User: Which surface of the Pectobacterium plasmid stabilization protein does this antibody Fv cover?

Target: MSSCKKSEAGRERPPDKIKLTPLAQRDLEAIYLYGLQHFNEESANTYLETIEHAFSAIRHNKIGIERKELGPGLYSFPVARHTLFFLYETDSVIVVRILHQSQGIVRHLKWL

Starting Fv: VH: QVQLQESGPGLVKPSETLSLTCTVSGFSVSDYDWHWVRQAPGKGLEWLGVIQSDGETNYNTPFTSRLTISVDTSKNQFSLKLSSVTAADTAVYYCARDYKLAIDHWGQGTLVTVSS VL: EIVLTQSPDFQSVTPKEKVTITCRASQSVSFLLHWYQQKPDQSPKLLIKHADTLASGIPSRFSGSGSGTDFTLTINSLEAEDAATYYCQQSLLIPSTFGQGTKLEIK

Predicted structure:
């Protein structure tokens, strides 16, 4: 099921879609390329699928950790060896960055 | 209910510093990012800069040497200082709130005239 | 620096007609394009955020579409109160920039 648009009065619906900022898209591409270079195509594809399943999870539930110290409205959610950084909107989840957990805390995640 | 109110002198002499304060009510100034935007009479909107909730600033290129945006969390305010003003800096100045990569609230605006 | 070019600069329109305003970016801004309405002697007001998302409290006759470089604001059935100047804004790159504005007047 790609989304649930039904609601009763007063109940909030989950976001319908995932939007990736240009930085998040580049992060995802770099992750895939790293997998190809250091492992193989099967491993890279499997890892990408793991991240895409996490996109579905955060879209259907508000399960991330709020990270006010990193930016207003920002949430994080760990997936495998990476952390998703994202915003909840009315109809979408906006993924801002996808960073390796070894990178430590990164300030200023939303502005180029 | 969110309200943003600009305050400061409406008249500034050339070469002096334009100083404005935005007073925020309804939200903590530390929970959002904040913009200054101006509009010369009869002209369009010009983005001046942003201050992030952690204090990091970014300024429009023509203003990098003259503009300072700062936050005073104890007063729930943020401020603009623009040095060395000329008649070209005459405009209505707006403070504005950024939330989730969009400006969703604007102050009332205050006209600042730069004149001898 | 991203230049946003709106079209038309000015349009005189009859109530109940459909109005289309375009905004073209000099390079891709993805979905990070927003529309504002400014009535005479008033502050700008957010209409559409993130290219296509209607802001809270905005009538459904307003809609936005597009991504990348080409964006459209549509007013399906113009009301007299919609006479205003409309601006697009991109928030992808610093410095953030605005279009030059489109003025709508009622015939």
């Amino acid at each position: 099921m790609s989304s649930c648009k039904k609601s009763e009065a007063g109940r909030e619906r989950p976001p319908d879609k995932i939007k990736l900022t240009p930085l998040a898209q580049r992060d995802l591409e770099a992750i895939y390329l790293y997998g190809l270079q250091h492992f193989n195509e099967e491993s890279a594809n499997t890892y990408l699928e793991t991240i895409e399943h996490a996109f579905s999870a955060i879209r259907h539930n508000k399960i991330g950790i709020e990270r006010k110290e990193l930016g207003p409205g920002l949430y994080s959610f760990p997936v495998a060896r990476h952390t998703l950084f994202f915003l909840y909107e009315t109809d979408s989840v906006i993924v801002v960055r996808i960073l390796h957990q070894s990178q430590g805390i990164v300030r200023h995640l939303k502005w180029l | 209910q969110v309200q943003l109110q600009e305050s400061g002198p409406g008249l500034v002499k050339p070469s002096e510093t334009l100083s404005l304060t935005c007073t925020v009510s309804g939200f903590s100034v530390s929970d959002y990012d904040w913009h200054w935007v101006r509009q010369a009479p009869g002209k369009g909107l010009e983005w001046l800069g942003v201050i992030q909730s952690d204090g990091e600033t970014n300024y429009n290129t023509p203003f990098t040497s003259r503009l300072t945006i700062s936050v005073d969390t104890s007063k729930n305010q943020f401020s603009l200082k623009l040095s060395s003003v000329t008649a070209a800096d005459t405009a209505v100045y707006y403070c504005a709130r950024d939330y989730k990569l969009a400006i969703d609230h604007w102050g009332q605006g205050t006209l600042v005239t730069v004149s001898s | 620096e991203i230049v946003l070019t709106q079209s038309p600069d000015f349009q005189s329109v009859t109530p109940k007609e459909k109005v289309t305003i375009t905004c073209r970016a000099s390079q891709s801004v993805s979905f990070l394009l927003h529309w504002y309405q400014q009535k005479p002697d008033q502050s700008p007001k957010l209409l559409i955020k993130h290219a296509d998302t209607l802001a809270s409290g905005i009538p459904s006759r307003f809609s936005g579409s597009g991504s990348g470089t080409d964006f459209t604001l549509t007013i399906n059935s113009l009301e007299a109160e919609d006479a205003a100047t409309y601006y697009c804004q991109q928030s992808l790159l610093i410095p953030s920039t605005f279009g030059q504005g489109t003025k709508l007047e009622i015939k």

Reply: It covers the target's stretch around K19 and P22, the loop at P72, a patch including L87, E89 and I94, and the tail from R107 to L112. Numbering is sequential along each chain, not by an antibody scheme. All structures and binding verdicts here are computed, with no experiment behind them.

User: What is the verdict on heavy-chain D31L with Y99W?

Reply: D31 grazes target P72, while Y99 rests against P72 and G73. The verdict is unfavourable: predicted binding falls sharply. No reliable pose emerges, so new contacts are unknown. Tryptophan may be too bulky for this loop, but either mutation could be responsible.

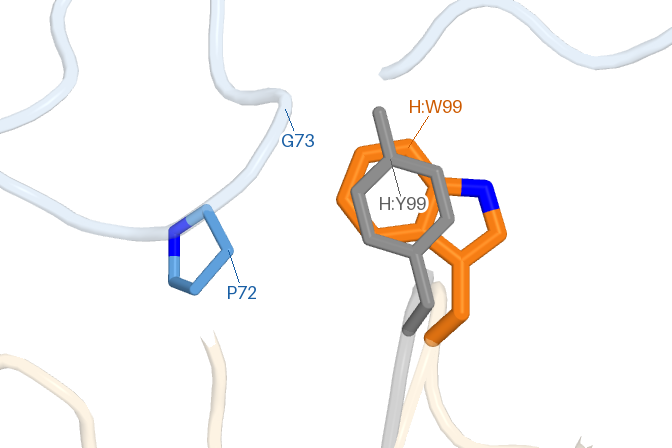
Heavy-chain Y99W overlaid on the parent pose by target P72 and G73, with the old side chain gray, the new orange and target residues blue. Here and below, any dashes link polar atoms that lie close in one sampled model; some don't hold up in repeat predictions, and the text doesn't count them.

User: Do heavy-chain Y99T and light-chain I94L make a weaker binder?

Reply: Y99 meets target P72 and G73, and light-chain I94 meets target W111. Yes, a much weaker one is predicted, with no dependable placement. Threonine may not reach the loop, or leucine's different branching may fit the tail poorly.

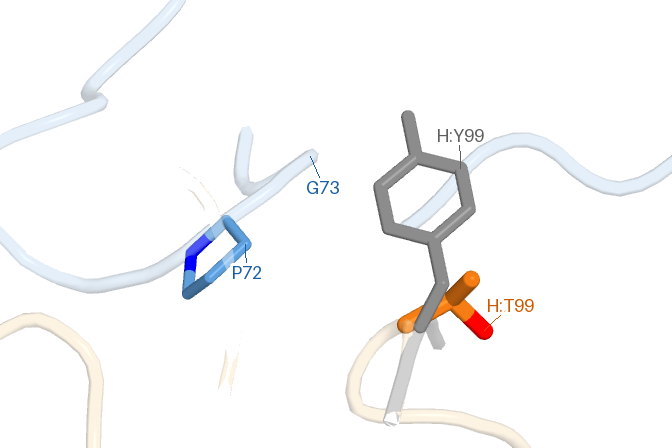
Heavy-chain Y99T overlaid on the parent pose by target P72 and G73.

User: Does heavy-chain Q52Y keep, gain or lose binding?

Reply: Q52 hydrogen-bonds to target H108 and lies against W111. The variant is expected to lose binding heavily, and its pose is uncertain. In these surroundings, a rigid ring may be unable to replace glutamine's flexible polar contact.

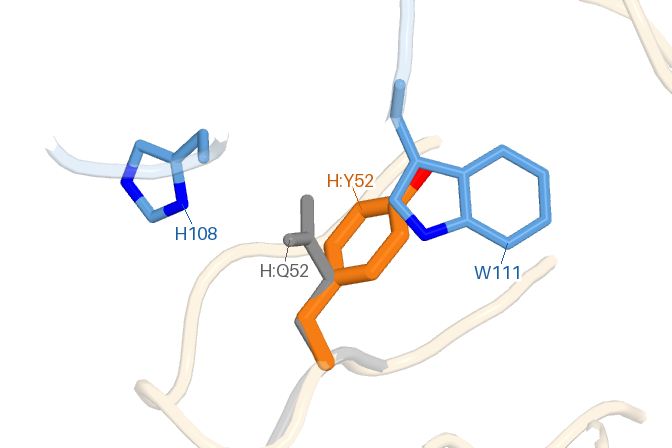
Heavy-chain Q52Y overlaid on the parent pose by target H108 and W111.

User: Is heavy-chain E56F a gain-of-affinity mutation?

Reply: E56 touches target H108 and hydrogen-bonds to it. No, predicted affinity drops steeply, leaving no trustworthy structure. Phenylalanine has neither the hydrogen-bonding group nor the negative charge that probably suits this basic tail.

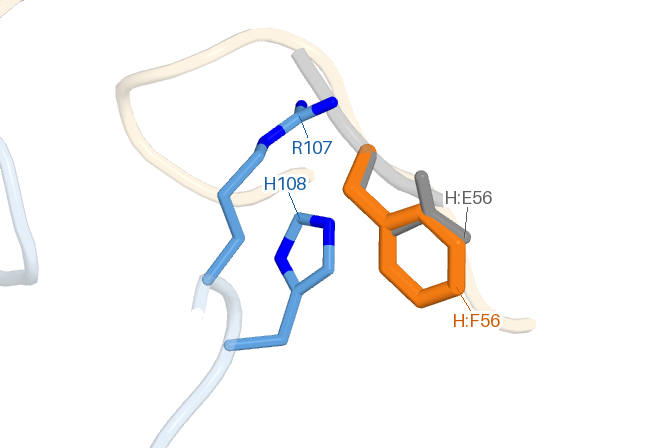
Heavy-chain E56F overlaid on the parent pose by target R107 and H108.

User: How would you judge light-chain S30Q?

Reply: S30 sits against target P22. The mutation is strongly unfavourable for modelled binding. The complex is unresolved, but a spot so close to a rigid proline may lack room for glutamine.

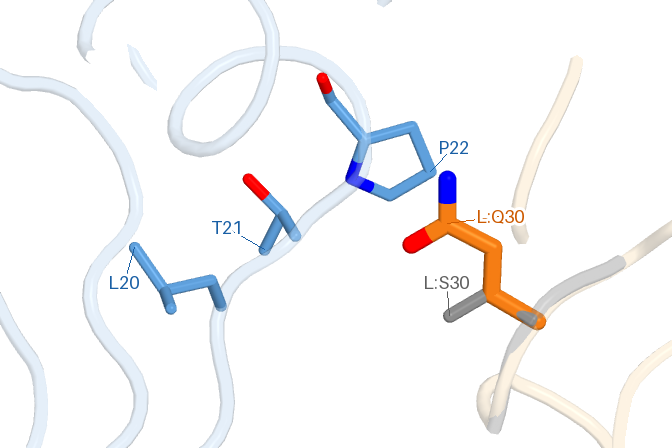
Light-chain S30Q overlaid on the parent pose by target L20, T21 and P22.

User: Does heavy-chain S53I weaken binding?

Reply: S53, in CDR-H2, contacts target P72. Predicted binding is stronger, in fact, and this becomes the parent sequence. Isoleucine settles against target G71, plausibly covering more of the loop with nonpolar surface. Heavy-chain E56 trades its H108 hydrogen bond for a salt bridge to target R107, while heavy-chain Y99 and K100 lose packing against target G73 and Y88, respectively.

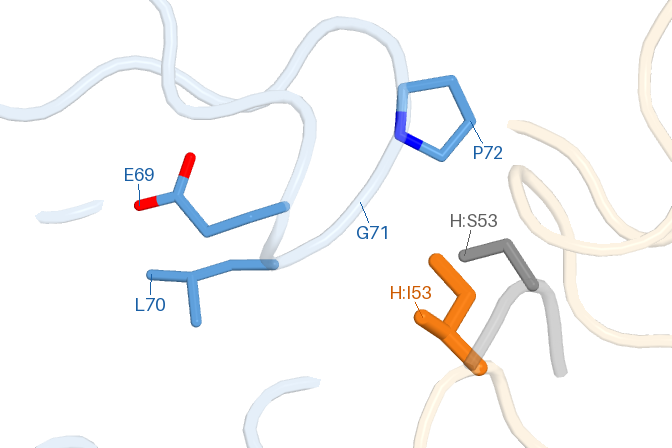
Heavy-chain S53I beside target E69, L70, G71 and P72.

User: Is binding kept, gained or lost with heavy-chain Y99M and light-chain S30I?

Reply: Each original residue leans on a target proline, Y99 on P72 and S30 on P22. A large loss is expected, without a clear pose. Giving up aromatic packing on one proline or crowding the other could explain it.

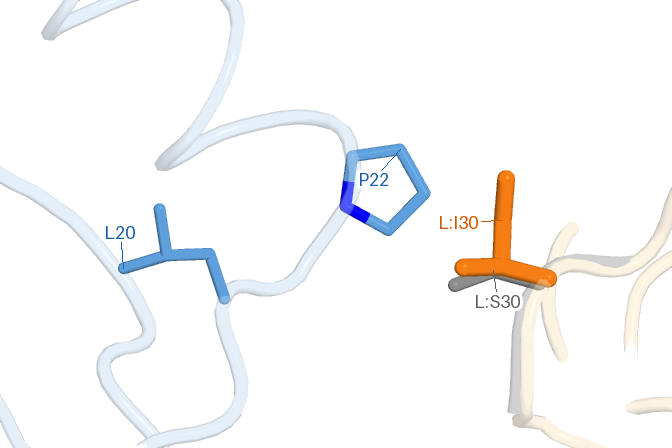
Light-chain S30I overlaid on the parent pose by target L20 and P22.

User: Do heavy-chain K100D and light-chain F31G raise affinity?

Reply: K100 contacts target L87 and E89 and hydrogen-bonds to the Y88 backbone. F31 covers target K19, L20, T21 and I94. No, computed affinity is far lower, and placement is unreliable. Aspartate may repel E89, and glycine removes a broad packing surface.

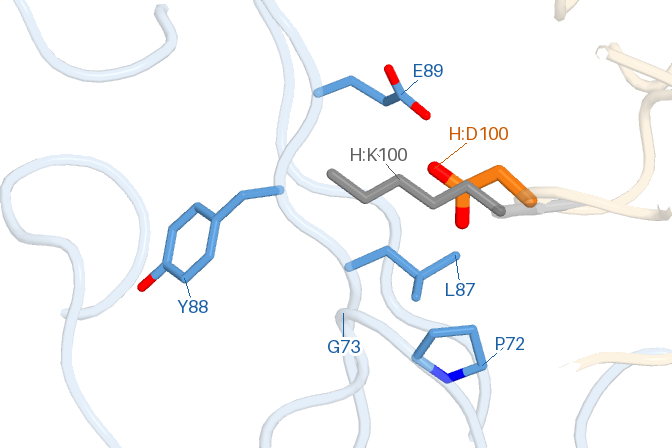
Heavy-chain K100D overlaid on the parent pose by target L87, Y88 and E89.

User: What is the verdict on heavy-chain Q52Y with I53 present?

Reply: Here Q52 only brushes target R107, H108 and W111. It is unfavourable: predicted binding plunges, with no settled pose. Since glutamine makes little contact in this parent sequence, a lost hydrogen bond seems an incomplete explanation. The ring may fit poorly among its current neighbours.

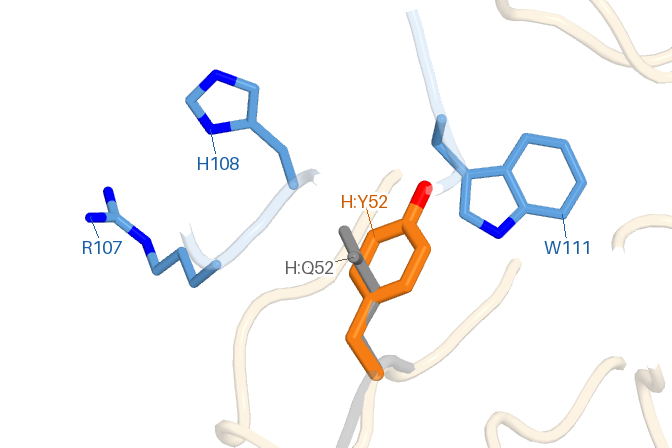
Heavy-chain Q52Y overlaid on the parent pose by target R107, H108 and W111.

User: Is the binder weaker with heavy-chain D54Y and light-chain F31E?

Reply: D54 forms a salt bridge with target R107, and F31 spans the patch around target K19 and I94. Yes, it is predicted to be far weaker, with no credible structure. Losing the charge pair or putting a carboxylate against target I94 could each be costly.

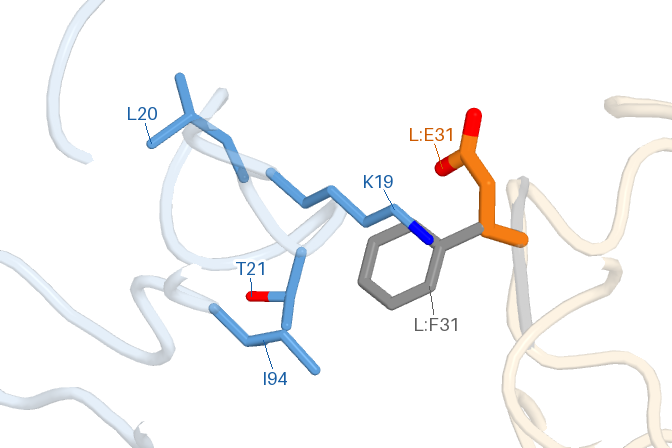
Light-chain F31E overlaid on the parent pose by target K19, L20, T21 and I94.

User: Should heavy-chain D31K with light-chain D52Y keep, gain or lose binding?

Reply: D31 skims target P72, while D52 forms salt bridges with target K17 and K19. Expected binding falls a long way. The pose is undetermined, but removing the acid beside those lysines is a plausible cause, and D31K may contribute.

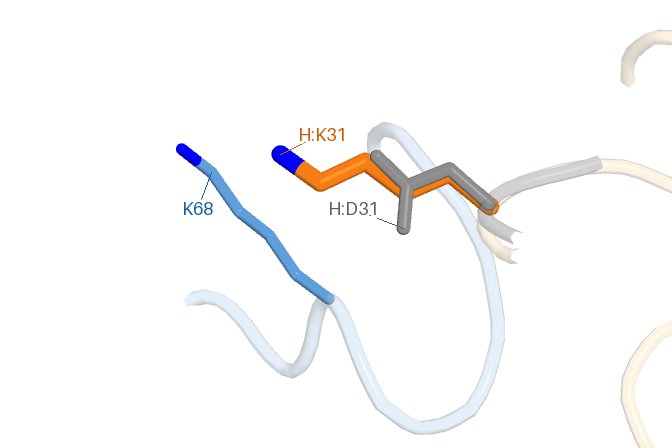
Heavy-chain D31K overlaid on the parent pose by target K68.

User: Do heavy-chain Q52Y and D98F together gain affinity?

Reply: Both original residues touch the target's tail only lightly, Q52 at R107, H108 and W111, and D98 at K110 and W111. Yes, predicted affinity improves, and both mutations enter the parent sequence.

Y52 now lies against target K110, and F98 against L112. Heavy-chain D33 and I53 gain contact with target P72, and I53 also reaches E69. Heavy-chain D33 and D54 lose their salt bridges, and K100 leaves target L87. Since Q52Y alone does badly in the same background, F98 appears to make tyrosine usable, perhaps by seating the tail differently on a hydrophobic surface. The effect of D98F alone is unknown.

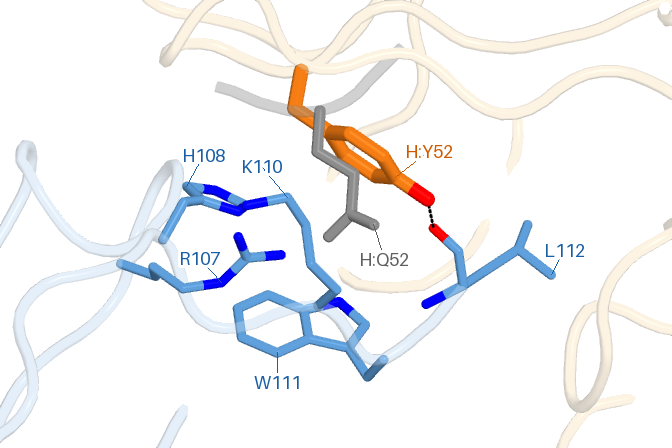
Heavy-chain Q52Y beside target R107, H108, K110, W111 and L112.

User: How do you rate heavy-chain H35G with Y52W?

Reply: H35 just reaches target L112, and Y52 rests on K110. The pair is very unfavourable for predicted binding and gives no firm pose. Glycine may leave a cavity by the tail, or tryptophan may crowd it.

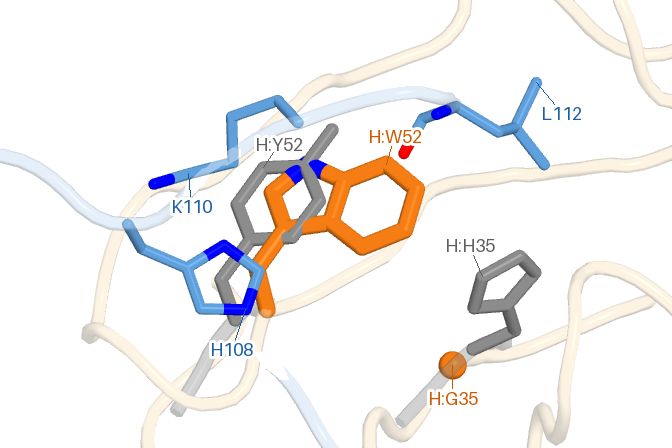
Heavy-chain Y52W and H35G overlaid on the parent pose by target H108, K110 and L112.

User: Do light-chain L93T and S96A make a weaker binder?

Reply: In CDR-L3, L93 grazes target L112 and S96 sits against it. No, a stronger one is predicted, and both join the parent sequence. T93 and A96 make much the same contacts as before, while heavy-chain H35 closes on L112 and light-chain H50 gains a backbone hydrogen bond with target K19. Alanine may suit the leucine better than polar serine, but the contacts do not settle which mutation helps.

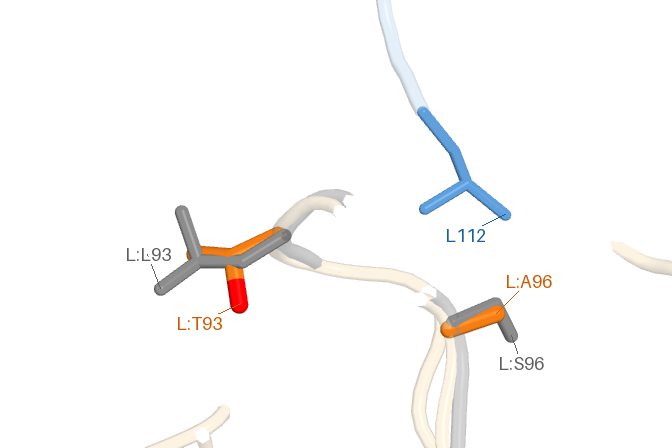
Light-chain S96A and L93T beside target L112.

User: Does the heavy-chain reversion Y52Q keep, gain or lose binding?

Reply: Y52 now contacts target K110 and L112 and hydrogen-bonds to the L112 backbone. The reversion is expected to lose binding. Glutamine touches and hydrogen-bonds to K110, and heavy-chain F98 gains target W111, but light-chain A96 loses L112 and heavy-chain Y99 loses G73. Tyrosine therefore seems useful in this background, probably by holding L112 in place.

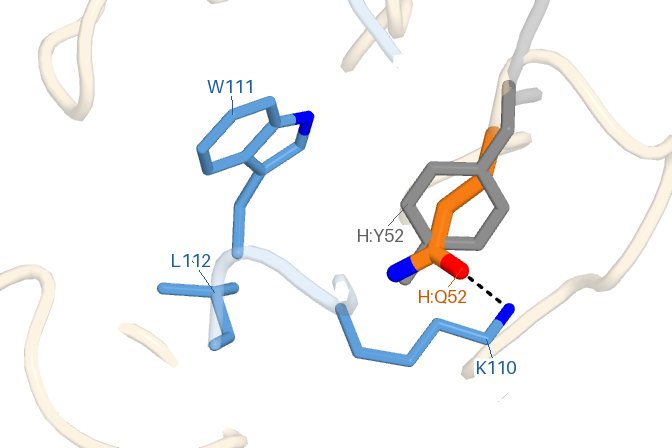
Heavy-chain Y52Q beside target K110, W111 and L112.

User: Is heavy-chain D31I with Y32N a gain in affinity?

Reply: Both CDR-H1 residues make glancing contact with target P72. No, modelled affinity declines. I31 only brushes target K68, G71 and P72. Heavy-chain N32 and F27 meet P72, but I53 loses it and Y99 loses G73. The new packing may displace a better grip on the loop.

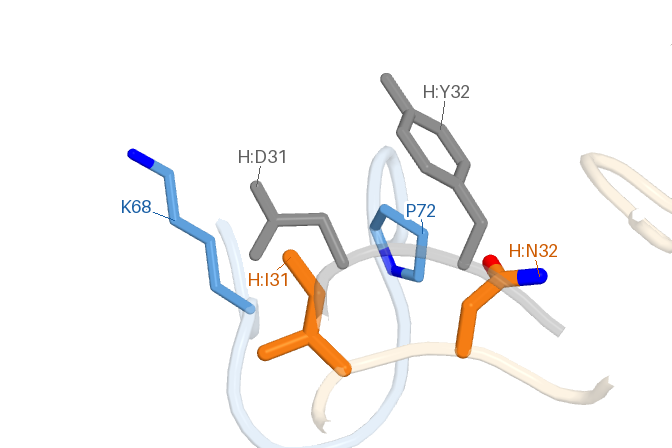
Heavy-chain D31I and Y32N beside target K68 and P72.

User: What is your verdict on heavy-chain Y52W with light-chain K49H?

Reply: Y52 holds target K110 and L112, and framework residue K49 forms a salt bridge with target E89. It is unfavourable: predicted binding goes down. W52 keeps only K110, and H49 hardly reaches E89. Target L112 shifts from heavy-chain H35 and F98 to L101. Either the missing tyrosine hydroxyl or the broken salt bridge could account for the decline.

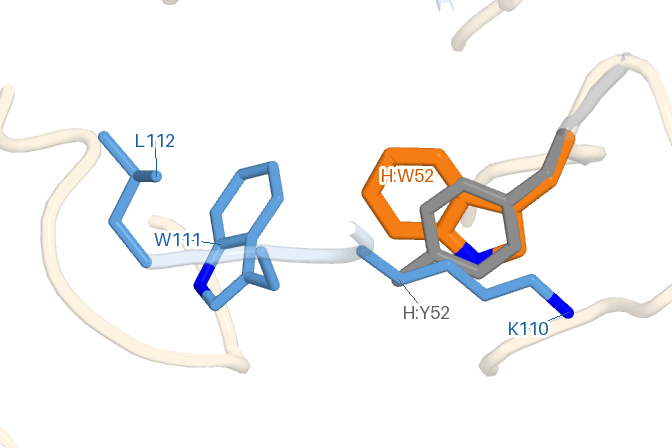
Heavy-chain Y52W beside target K110, W111 and L112.

User: Do heavy-chain Y52T and Y99D weaken binding?

Reply: Y52 engages target K110 and L112, while Y99 covers P72 and G73. Yes, predicted binding is much weaker. T52 scarcely meets K110, and D99 has no lasting target contact. Heavy-chain H35 and light-chain A96 release L112, and heavy-chain I53 releases P72. The shorter side chains probably loosen both tail and loop.

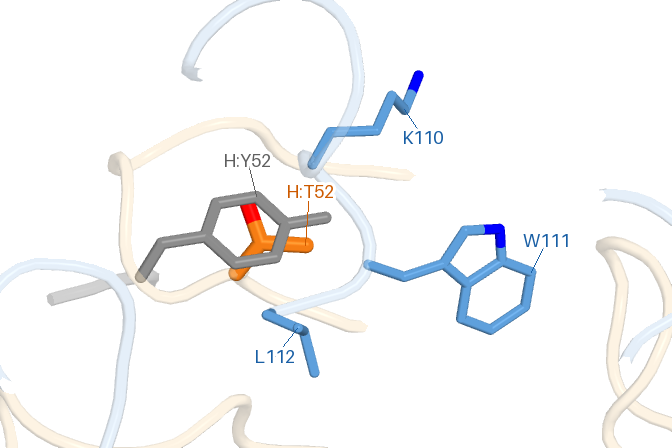
Heavy-chain Y52T beside target K110, W111 and L112.

User: Which design ranks highest overall?

Reply: The one carrying heavy-chain Q52Y, S53I and D98F with light-chain L93T and S96A. Its interface is confidently modelled, and it is predicted to bind far better than the start.

Final Fv: VH: QVQLQESGPGLVKPSETLSLTCTVSGFSVSDYDWHWVRQAPGKGLEWLGVIYIDGETNYNTPFTSRLTISVDTSKNQFSLKLSSVTAADTAVYYCARFYKLAIDHWGQGTLVTVSS VL: EIVLTQSPDFQSVTPKEKVTITCRASQSVSFLLHWYQQKPDQSPKLLIKHADTLASGIPSRFSGSGSGTDFTLTINSLEAEDAATYYCQQSLTIPATFGQGTKLEIK

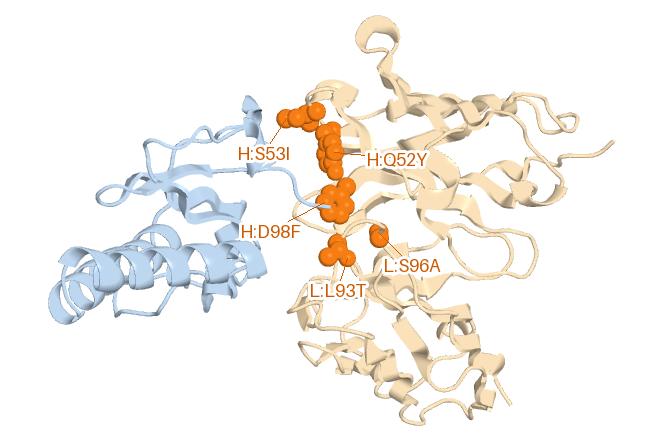
The final complex, with the target pale blue, the binder pale orange and side chains that differ from the start as orange spheres.

User: What does this target want from a binder?

Reply: The predictions favour a largely nonpolar seat for target L112, formed by heavy-chain H35, Y52 and F98 with light-chain I94 and A96. Tyrosine at heavy-chain 52 is favoured only in designs that also have F98. On the target's G71 to G73 loop, they favour hydrophobic heavy-chain I53 and aromatic Y99. In the light-chain, small S30 suits target P22, and aromatic F31 covers target K19, T21 and I94.

Complementary charges surround this packing: heavy-chain D54 and E56 face target K110, light-chain D52 faces K17 and K19, and light-chain K49 faces E89. Nearby, heavy-chain K100 reaches the target's Y88 backbone.

The predictions disfavour extra bulk at light-chain 30, phenylalanine at heavy-chain 56, and replacing heavy-chain Y52 once F98 is present. They also argue against replacing heavy-chain D31, Y99 or K100, removing the light-chain F31 ring, or breaking the light-chain salt bridges, though that evidence comes only from paired mutations.